Side-chain choices in an antibody against ribosomal protein bL21

The starting design is an antibody Fv that sits against the strands and neighboring loops of large ribosomal subunit protein bL21 from Rhodopirellula baltica. All structures and binding outcomes here are computed predictions, not experimental measurements.

Target sequence: MYAIFVDGGRQYRVEPGMELDVDYRDIAAGENLKFETVLAVGAEDGLKLGAPTLDGVSVSASVLGMSQDKKIYIQKFRRRKHSKKRTGHRQKNTRIRIEEIAGV

Starting design: VH: QVQLVQSGAEVKKPGSSVKVSCKASGGSFSKHFISWVRQAPGQGLEYLGYILPILSFTNYNEKFKGRVTITADKSTSTAYMELSSLRSEDTAVYYCARLITGHNTGEDPRDVWGQGTMVTVSS VL: DVVMTQSPLSLPVTLGQPASISCRSSQSLLSKAGNNYLNWFQQRPGQSPRRLIYKASNRDSGVPDRFSGSGSGTDFTLKISRVEAEDVGVYYCMQDNFKSITFGQGTKLEIK

In silico complex, binder last:
């Protein structure tokens, strides 16, 4: 079973136990998030679509902490002399683990 | 049985773009993920991205972010992959595929692959 | 990104003998629901790939039972109990974590 939910204008396809980055928010590791804007659920009997969202369906997650974009590291290696001075271009994310797709 | 039929081979110059089509026939289209995978000559398989046409939900391999765009036209049951700023390293066979992975949606569990489209990038 | 590493990259095998291909993932592919999102593909010469195994150990319909998948978490194995001439080709592991898809480098199986 998977779900497609919306957060911060982005769509995510998730399943329980997955880890992923979502848009940064000021929330501590160990706290929980609940996503209630669910567009679709993929189940064994097929794809269920909302109109536009599925009422009573939610995705719960636990916060693992803050993370940053890996692509910046590759660029830094090629520009050794000054790679340390590009602090403003890193995108912050919040790392989460999907715990449950509820209401299905 | 569903079939995926791709557009023909293309020869492109560096810096240009290519748009490959993938038409589904003999089955449903909009509720299935269409993935794009490429294979350079003598090399392995490399994922580019996918689309779920009914939601226009896309996912892209981060390596190609900013260069790949995947779209779908539900009325013609056709998916498209466009790769821009072409380089010689982009010379490959490009496949579209219905990859039934991770979850069974209750439909035919078999993967379906297009025949491949050769894209050659040369000066 | 999740990195998938196969070994060996080249596998010459005597006809009728067993073959074994290893795949290692840089991140666990085991979901909280107990599913391993690891697939095995075969590409015969001149053909598009086809899936053999999904969720680490499940054979697709029409795949001979001499093919089996095993493993969990980060370490996975594809086994062919008795190699036949039609098994010549390149074998890929692939992870599907719903965030992205990555393939291993491929293992070329040849009859020696």
């Amino acid at each position: 079973m998977y779900a497609i939910f919306v957060d911060g204008g982005r769509q995510y396809r998730v399943e329980p136990g997955m880890e992923l980055d979502v848009d940064y928010r000021d929330i501590a590791a160990g706290e929980n998030l609940k996503f209630e804007t669910v567009l679709a659920v993929g189940a064994e009997d097929g794809l269920k679509l909302g109109a536009p969202t599925l009422d009573g369906v939610s995705v719960s997650a636990s916060v693992l902490g803050m993370s940053q974009d890996k692509k910046i590291y590759i660029q830094k290696f090629r520009r050794r002399k000054h790679s340390k001075k590009r602090t403003g271009h890193r995108q912050k994310n919040t790392r989460i683990r999907i715990e449950e797709i509820a209401g299905v | 049985q569903v079939q995926l039929v791709q557009s023909g081979a293309e020869v492109k110059k560096p810096g240009s773009s290519v748009k490959v089509s993938c038409k589904a026939s003999g089955g449903s289209f909009s509720k299935h993920f269409i993935s794009w995978v490429r294979q350079a000559p003598g090399q392995g398989l490399e994922y580019l991205g996918y689309i779920l046409p009914i939601l226009s939900f896309t996912n892209y391999n981060e390596k190609f972010k900013g260069r790949v765009t995947i779209t779908a036209d539900k009325s013609t049951s056709t998916a498209y992959m466009e790769l821009s700023s072409l380089r010689s390293e982009d010379t490959a066979v490009y496949y579209c595929a219905r990859l039934i992975t991770g979850h069974n949606t209750g439909e035919d569990p078999r993967d379906v692959w297009g025949q491949g489209t050769m894209v050659t990038v040369s000066s | 990104d999740v990195v998938m590493t196969q070994s060996p990259l080249s596998l010459p095998v005597t006809l009728g003998q067993p073959a074994s291909i290893s795949c290692r993932s840089s991140q666990s592919l085991l979901s909280k629901a107990g599913n391993n999102y690891l697939n095995w593909f075969q590409q015969r010469p001149g053909q598009s790939p086809r899936r053999l195994i999904y969720k680490a150990s499940n054979r697709d319909s029409g795949v001979p039972d001499r093919f089996s998948g095993s493993g969990s978490g980060t370490d996975f194995t594809l086994k062919i109990s008795r190699v036949e001439a039609e098994d010549v080709g390149v074998y890929y592991c692939m992870q599907d974590n719903f965030k992205s898809i990555t393939f291993g480098q491929g293992t070329k199986l040849e009859i020696k």

HC and LC mark the binder's heavy and light chains, each numbered sequentially rather than by an antibody scheme. In CDR-H2, HC Ile54 and Leu55 cover a hydrophobic patch of target Ile4, Leu39 and Leu49, while HC Phe57 lies against target Ile4, Gln11, Tyr12 and Arg13. HC Phe33 meets target Tyr2 and Arg13, and the light chain reaches target Leu20 and Glu99. Each candidate is compared with the parent sequence, meaning the best design so far.

What does HC Gly106→Ser do to a CDR-H3 position that grazes target Gly46? Predicted affinity falls sharply, and no reliable pose emerges. The loop may need glycine's small size or backbone freedom.

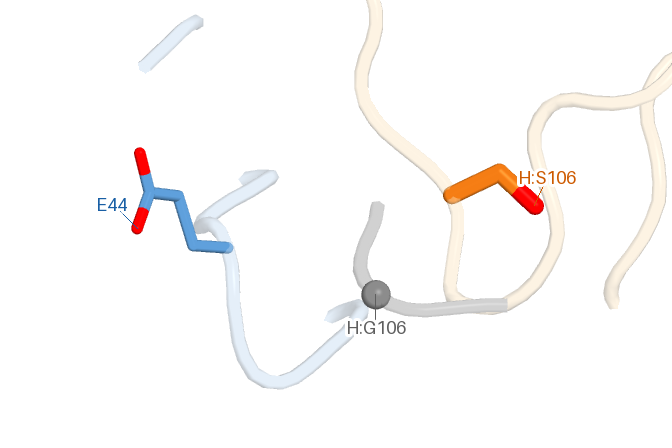
HC Gly106→Ser near target Glu44, with the old side chain gray, the new one orange and target residues blue. Dashes in these pictures mark polar contacts in a single prediction; a bond that most other predictions lack is treated as absent in the text.

How does HC Leu52→Ile fare in CDR-H2, where leucine lightly touches target Ile4? The calculation strongly disfavors it and cannot place the binder with confidence. The two residues are isomers, so branching closer to the backbone is a plausible cause.

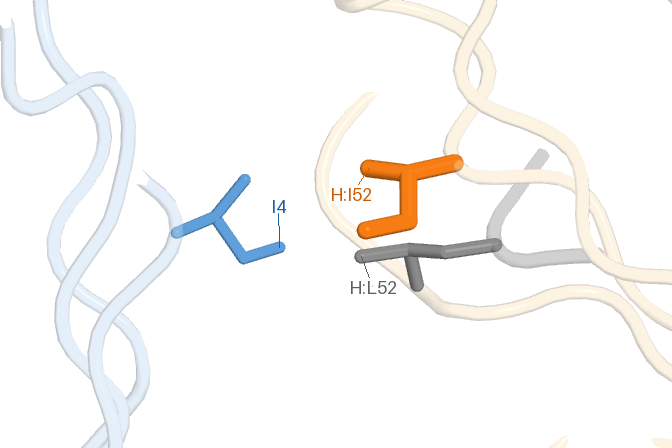
HC Leu52→Ile beside target Ile4.

What follows from LC Phe98→Asp, at a CDR-L3 position with no consistent target contact? Predicted affinity holds about level, and the parent sequence stays. The aspartate brushes target Met18 while HC Phe57 loses target Ile4, changes that apparently amount to little.

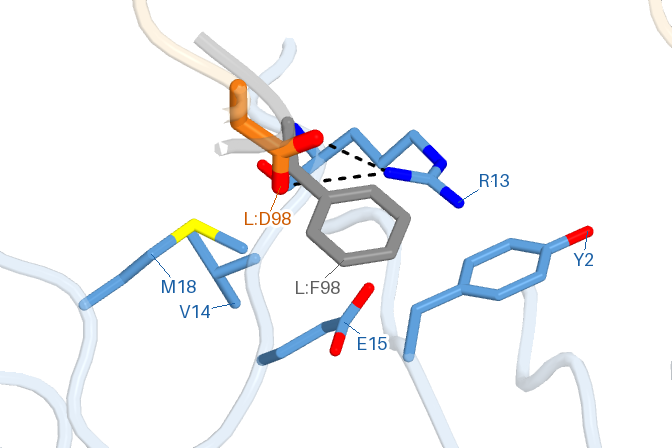
LC Phe98→Asp with target Tyr2, Arg13, Glu15 and Met18.

HC Ile54 rests on target Leu49, so what happens with HC Ile54→Phe? This candidate is heavily disfavored by the calculation and has no dependable pose. An aromatic ring may be too bulky here, although it is also hydrophobic.

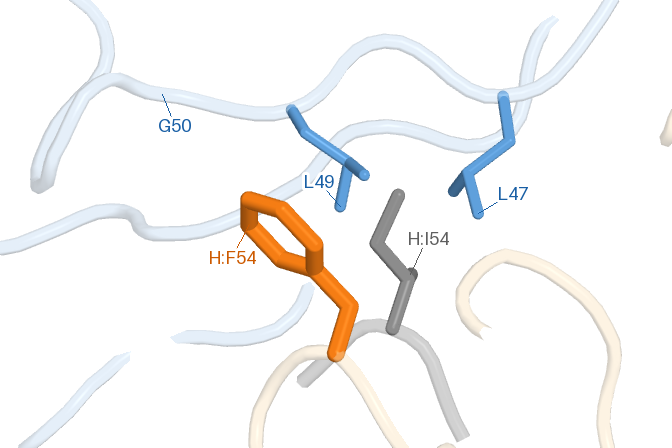
HC Ile54→Phe near target Leu47, Leu49 and Gly50.

What comes of LC Lys32→Met, where the CDR-L1 lysine forms a salt bridge with target Glu99? Predicted affinity rises, and this becomes the parent sequence. Methionine lies against target Pro16 and Gly17, suggesting that nonpolar packing there is worth more than the charge pair.

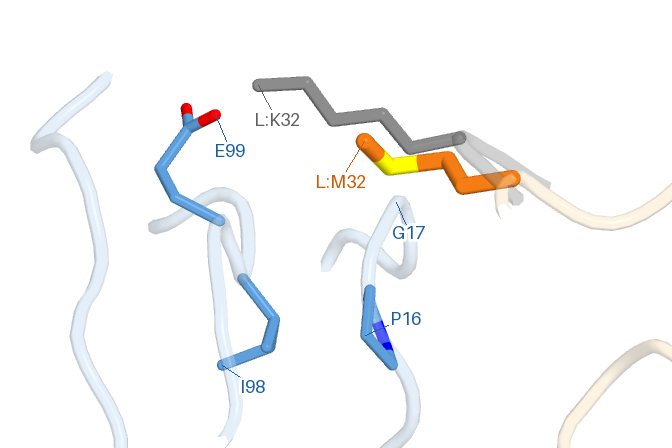
LC Lys32→Met among target Pro16, Gly17, Ile98 and Glu99.

How does HC Thr101→Glu affect a CDR-H3 position that has no regular target partner? The calculation favors it, and it is carried forward. Glutamate just reaches target Tyr2 and Arg13, and attraction to the positive arginine probably helps.

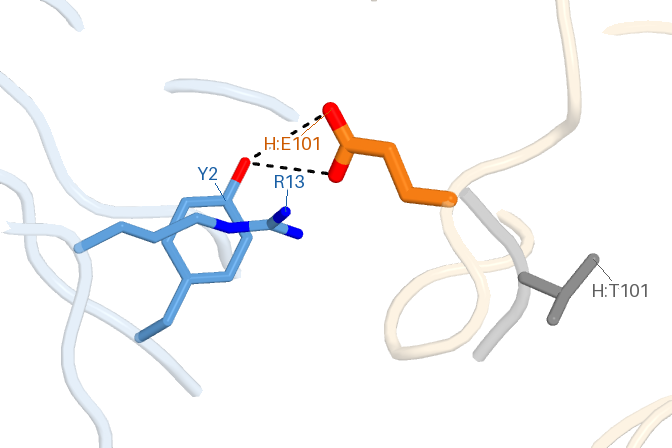
HC Thr101→Glu beside target Tyr2 and Arg13.

What about HC Ser56→Asp + HC His103→Ile, where the serine has no lasting contact and the histidine skims target Arg13? Predicted affinity falls steeply, with no trustworthy pose. An added charge or a lost polar ring could be responsible, but the pair does not separate them.

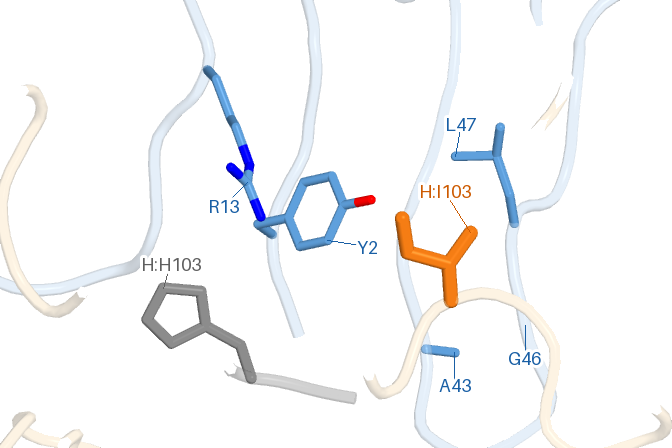
HC His103→Ile with target Tyr2, Arg13, Ala43, Gly46 and Leu47.

HC Leu55 nestles among target Ile4, Leu39 and Leu49, and its backbone hydrogen-bonds to target Gln11. What does HC Leu55→Tyr bring? It brings a large fall in predicted affinity and leaves the binder's placement uncertain. The patch probably accommodates leucine better than a broad, rigid ring.

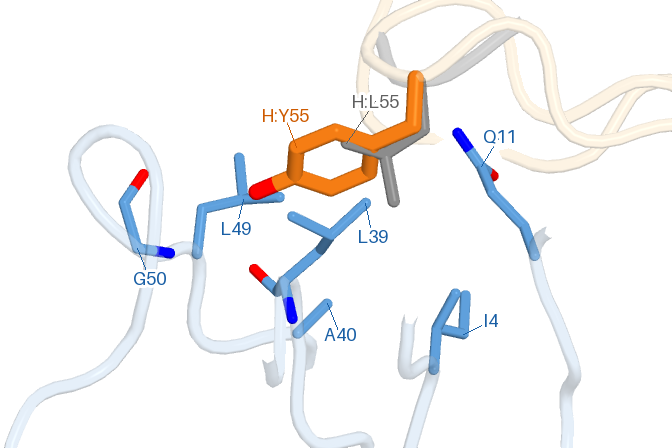
HC Leu55→Tyr among target Ile4, Gln11, Leu39 and Leu49.

How does LC Met32→Ser fare, given methionine's contact with target Pro16 and Gly17? It is strongly disfavored by the calculation. Serine finds no stable partner, and contacts disappear between HC Tyr50 and target Arg13, LC Tyr37 and target Glu15, and LC Lys99 and target Glu19. Serine seems too short to support this edge of the interface.

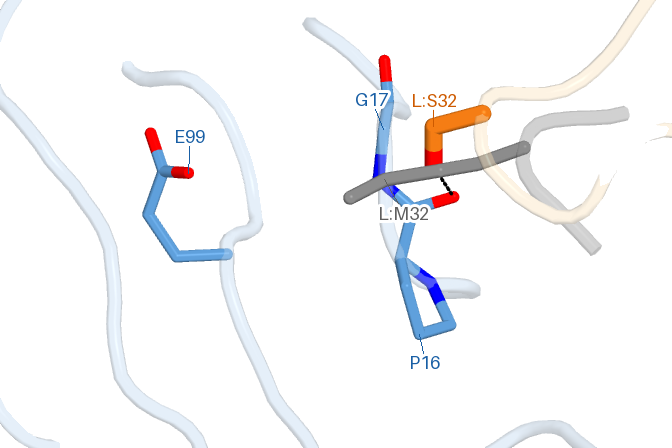
LC Met32→Ser near target Pro16, Gly17 and Glu99.

What happens when HC Leu55→Phe replaces the leucine that sits on target Ile4, Leu39 and Leu49? Predicted affinity falls a long way, and the pose is unreliable. Phenylalanine lacks tyrosine's hydroxyl, so the ring itself is the likelier problem in both substitutions.

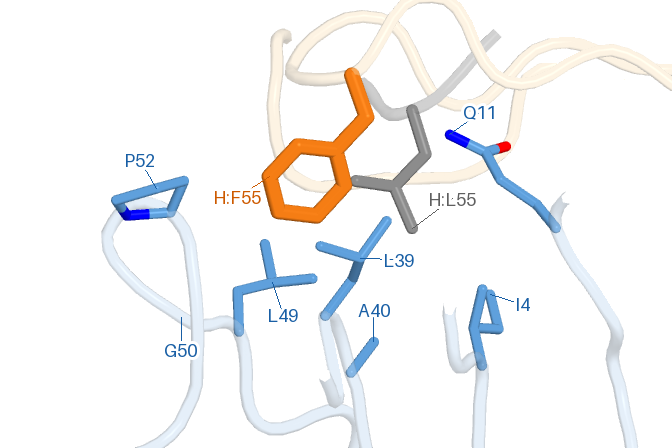
HC Leu55→Phe near target Ile4, Leu39, Leu49 and Pro52.

LC Lys99 leans on target Met18 and hydrogen-bonds to the backbone of target Glu19, close to the like charge of target Arg95. What results from LC Lys99→Gly? Predicted affinity hardly moves, so lysine stays. Glycine has no lasting partner, and HC Lys31, Tyr50 and Leu52 each lose a contact, but HC His103 engages target Tyr2, Gly42 and Gly46. Those gains and relief of repulsion may offset the losses.

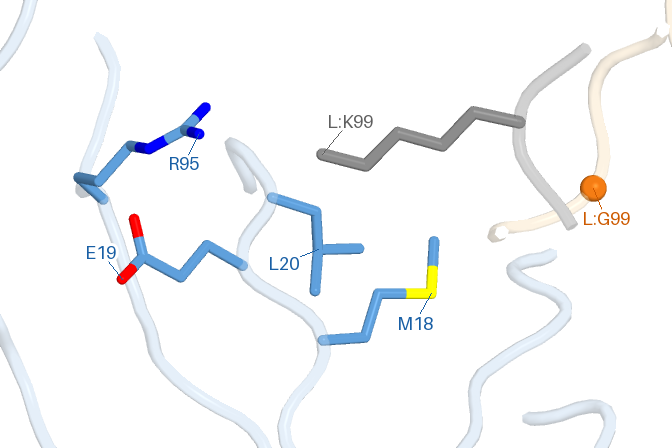
LC Lys99→Gly with target Met18, Glu19, Leu20 and Arg95.

What is the effect of HC Tyr50→Asn, where the CDR-H2 tyrosine hydrogen-bonds to target Arg13? The calculation disfavors it by a wide margin. Asparagine keeps no hold on the target, HC Leu55 loses its backbone bond to target Gln11, and LC Phe98 comes away from target Arg13 and Glu15. A small polar residue may give the surrounding loops too little support.

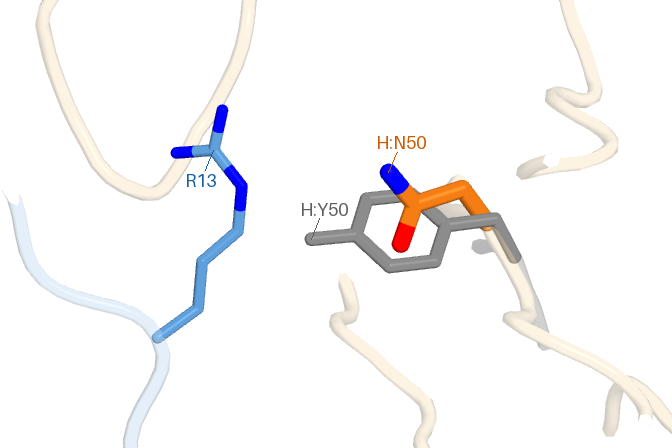
HC Tyr50→Asn beside target Arg13.

LC Ser31 in CDR-L1 grazes target Glu15, so how does LC Ser31→Arg fare? Predicted affinity falls sharply. Arginine settles on target Met18 rather than pairing with the glutamate, and contacts vanish between HC Lys31 and target Leu49, HC Leu55 and target Gln11, and LC Met32 and target Pro16. Such scattered losses suggest that the long side chain shifts the whole binder.

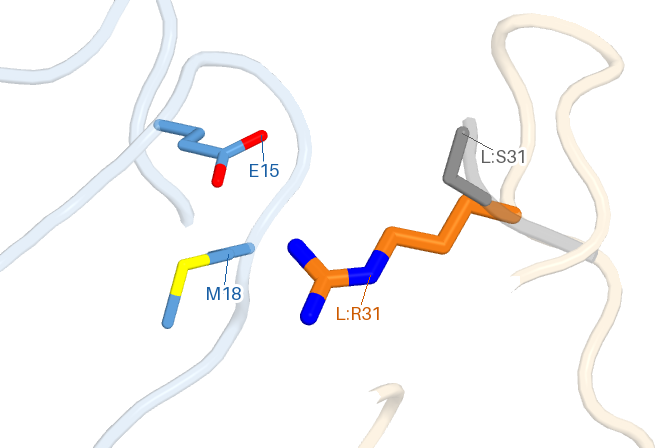
LC Ser31→Arg near target Glu15 and Met18.

What follows from HC Tyr50→Leu + HC Leu99→Asp, where tyrosine hydrogen-bonds to target Arg13 and the CDR-H3 leucine has no regular target partner? Predicted affinity rises, and both substitutions enter the parent sequence. HC Leu50 only brushes target Arg13 and HC Asp99 makes no consistent target contact, but HC Glu101 now forms a salt bridge with that arginine. Leucine may leave room for the bridge while keeping nonpolar bulk that asparagine lacks, though neither substitution can be credited alone.

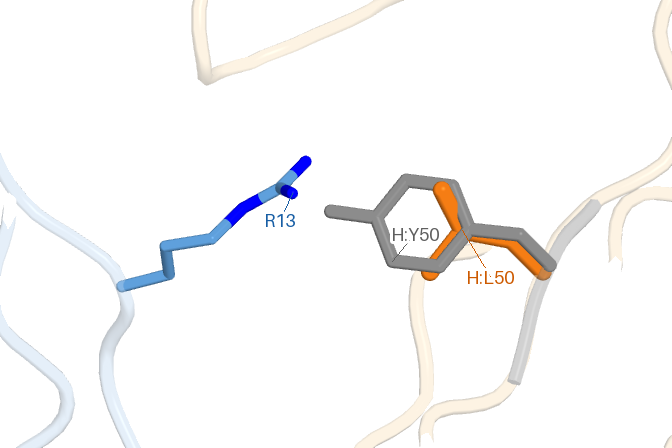
HC Tyr50→Leu beside target Arg13.

What does HC Ser56→Arg do where serine just reaches target Gln11? Predicted affinity is essentially unchanged, and serine is kept. Arginine makes the same faint contact, so its extra length probably points into solvent.

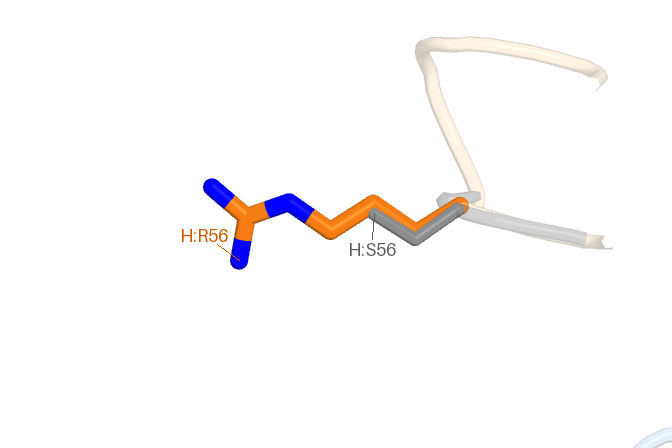
HC Ser56→Arg, with no target residue close enough to be drawn.

HC Leu55 covers the hydrophobic patch, while HC Thr105 in CDR-H3 hydrogen-bonds to the backbone of target Ala43 and rests on target Glu44. What comes of HC Leu55→Phe + HC Thr105→Lys? The pair is strongly disfavored by the calculation. Phenylalanine keeps target Gln11, Leu39 and Leu49 but trades Ile4 for Pro52, and lysine keeps only target Glu44. HC His103 and Asn104 gain target Tyr2, while HC Phe33, HC Leu52 and LC Tyr37 each lose a contact. The ring, already costly alone, could explain the fall, and lysine's share is unknown.

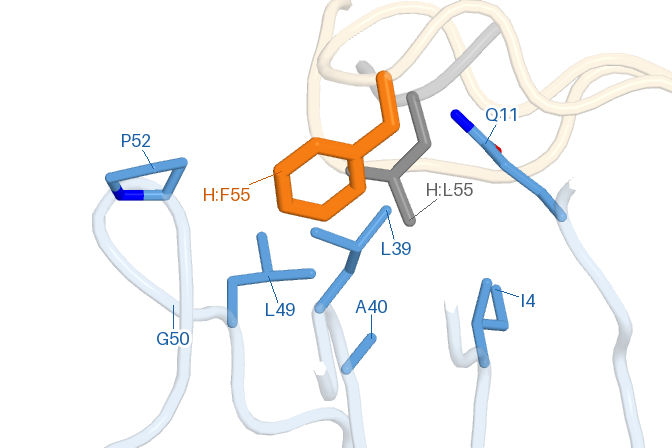
HC Leu55→Phe among target Ile4, Gln11, Leu39, Leu49 and Pro52.

How does HC Lys31→Asn affect a CDR-H1 position lying against target Leu49? Predicted affinity stays about the same, and the parent sequence is retained. Asparagine merely skims target Leu47, which suggests that the lysine's contact contributes little.

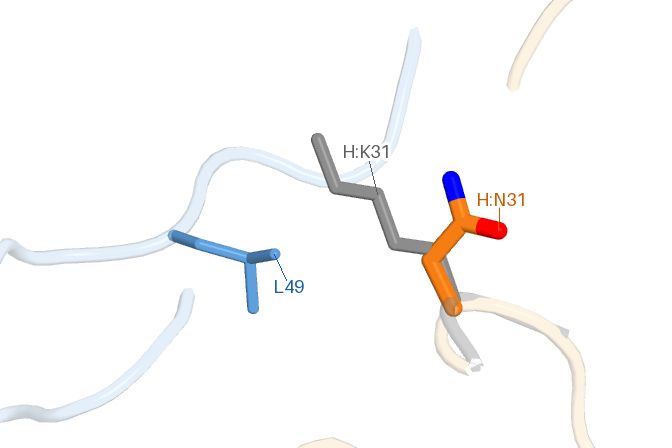
HC Lys31→Asn near target Leu49.

The best design overall carries LC Lys32→Met + HC Thr101→Glu + HC Tyr50→Leu + HC Leu99→Asp. Its predicted affinity is far above that of the starting design, and its interface is modelled with confidence.

Final design: VH: QVQLVQSGAEVKKPGSSVKVSCKASGGSFSKHFISWVRQAPGQGLEYLGLILPILSFTNYNEKFKGRVTITADKSTSTAYMELSSLRSEDTAVYYCARDIEGHNTGEDPRDVWGQGTMVTVSS VL: DVVMTQSPLSLPVTLGQPASISCRSSQSLLSMAGNNYLNWFQQRPGQSPRRLIYKASNRDSGVPDRFSGSGSGTDFTLKISRVEAEDVGVYYCMQDNFKSITFGQGTKLEIK

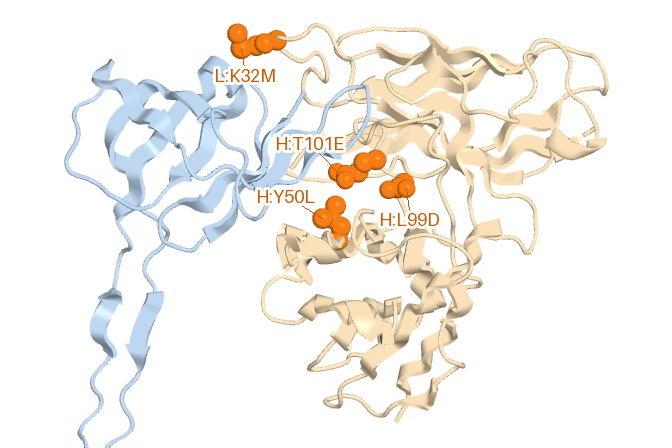
The whole final complex, with the target pale blue, the binder pale orange and the side chains that differ from the start as orange spheres.

Against this target, the predictions favor aliphatic side chains of a particular shape, HC Leu52, Ile54 and Leu55, over target Ile4, Leu39, Leu47 and Leu49. Around target Arg13 they favor the rings of HC Phe33 and Phe57 and the negative charge of HC Glu101, with HC Leu50 and Asp99 taken as a pair. At target Pro16 and Gly17 they prefer the long, nonpolar LC Met32 to lysine or serine. HC positions 31 and 56 and LC positions 98 and 99 tolerate the single substitutions tried. The calculation argues against aromatic rings at HC 54 or 55, isoleucine at HC 52, asparagine at HC 50, arginine at LC 31 and serine in place of HC Gly106.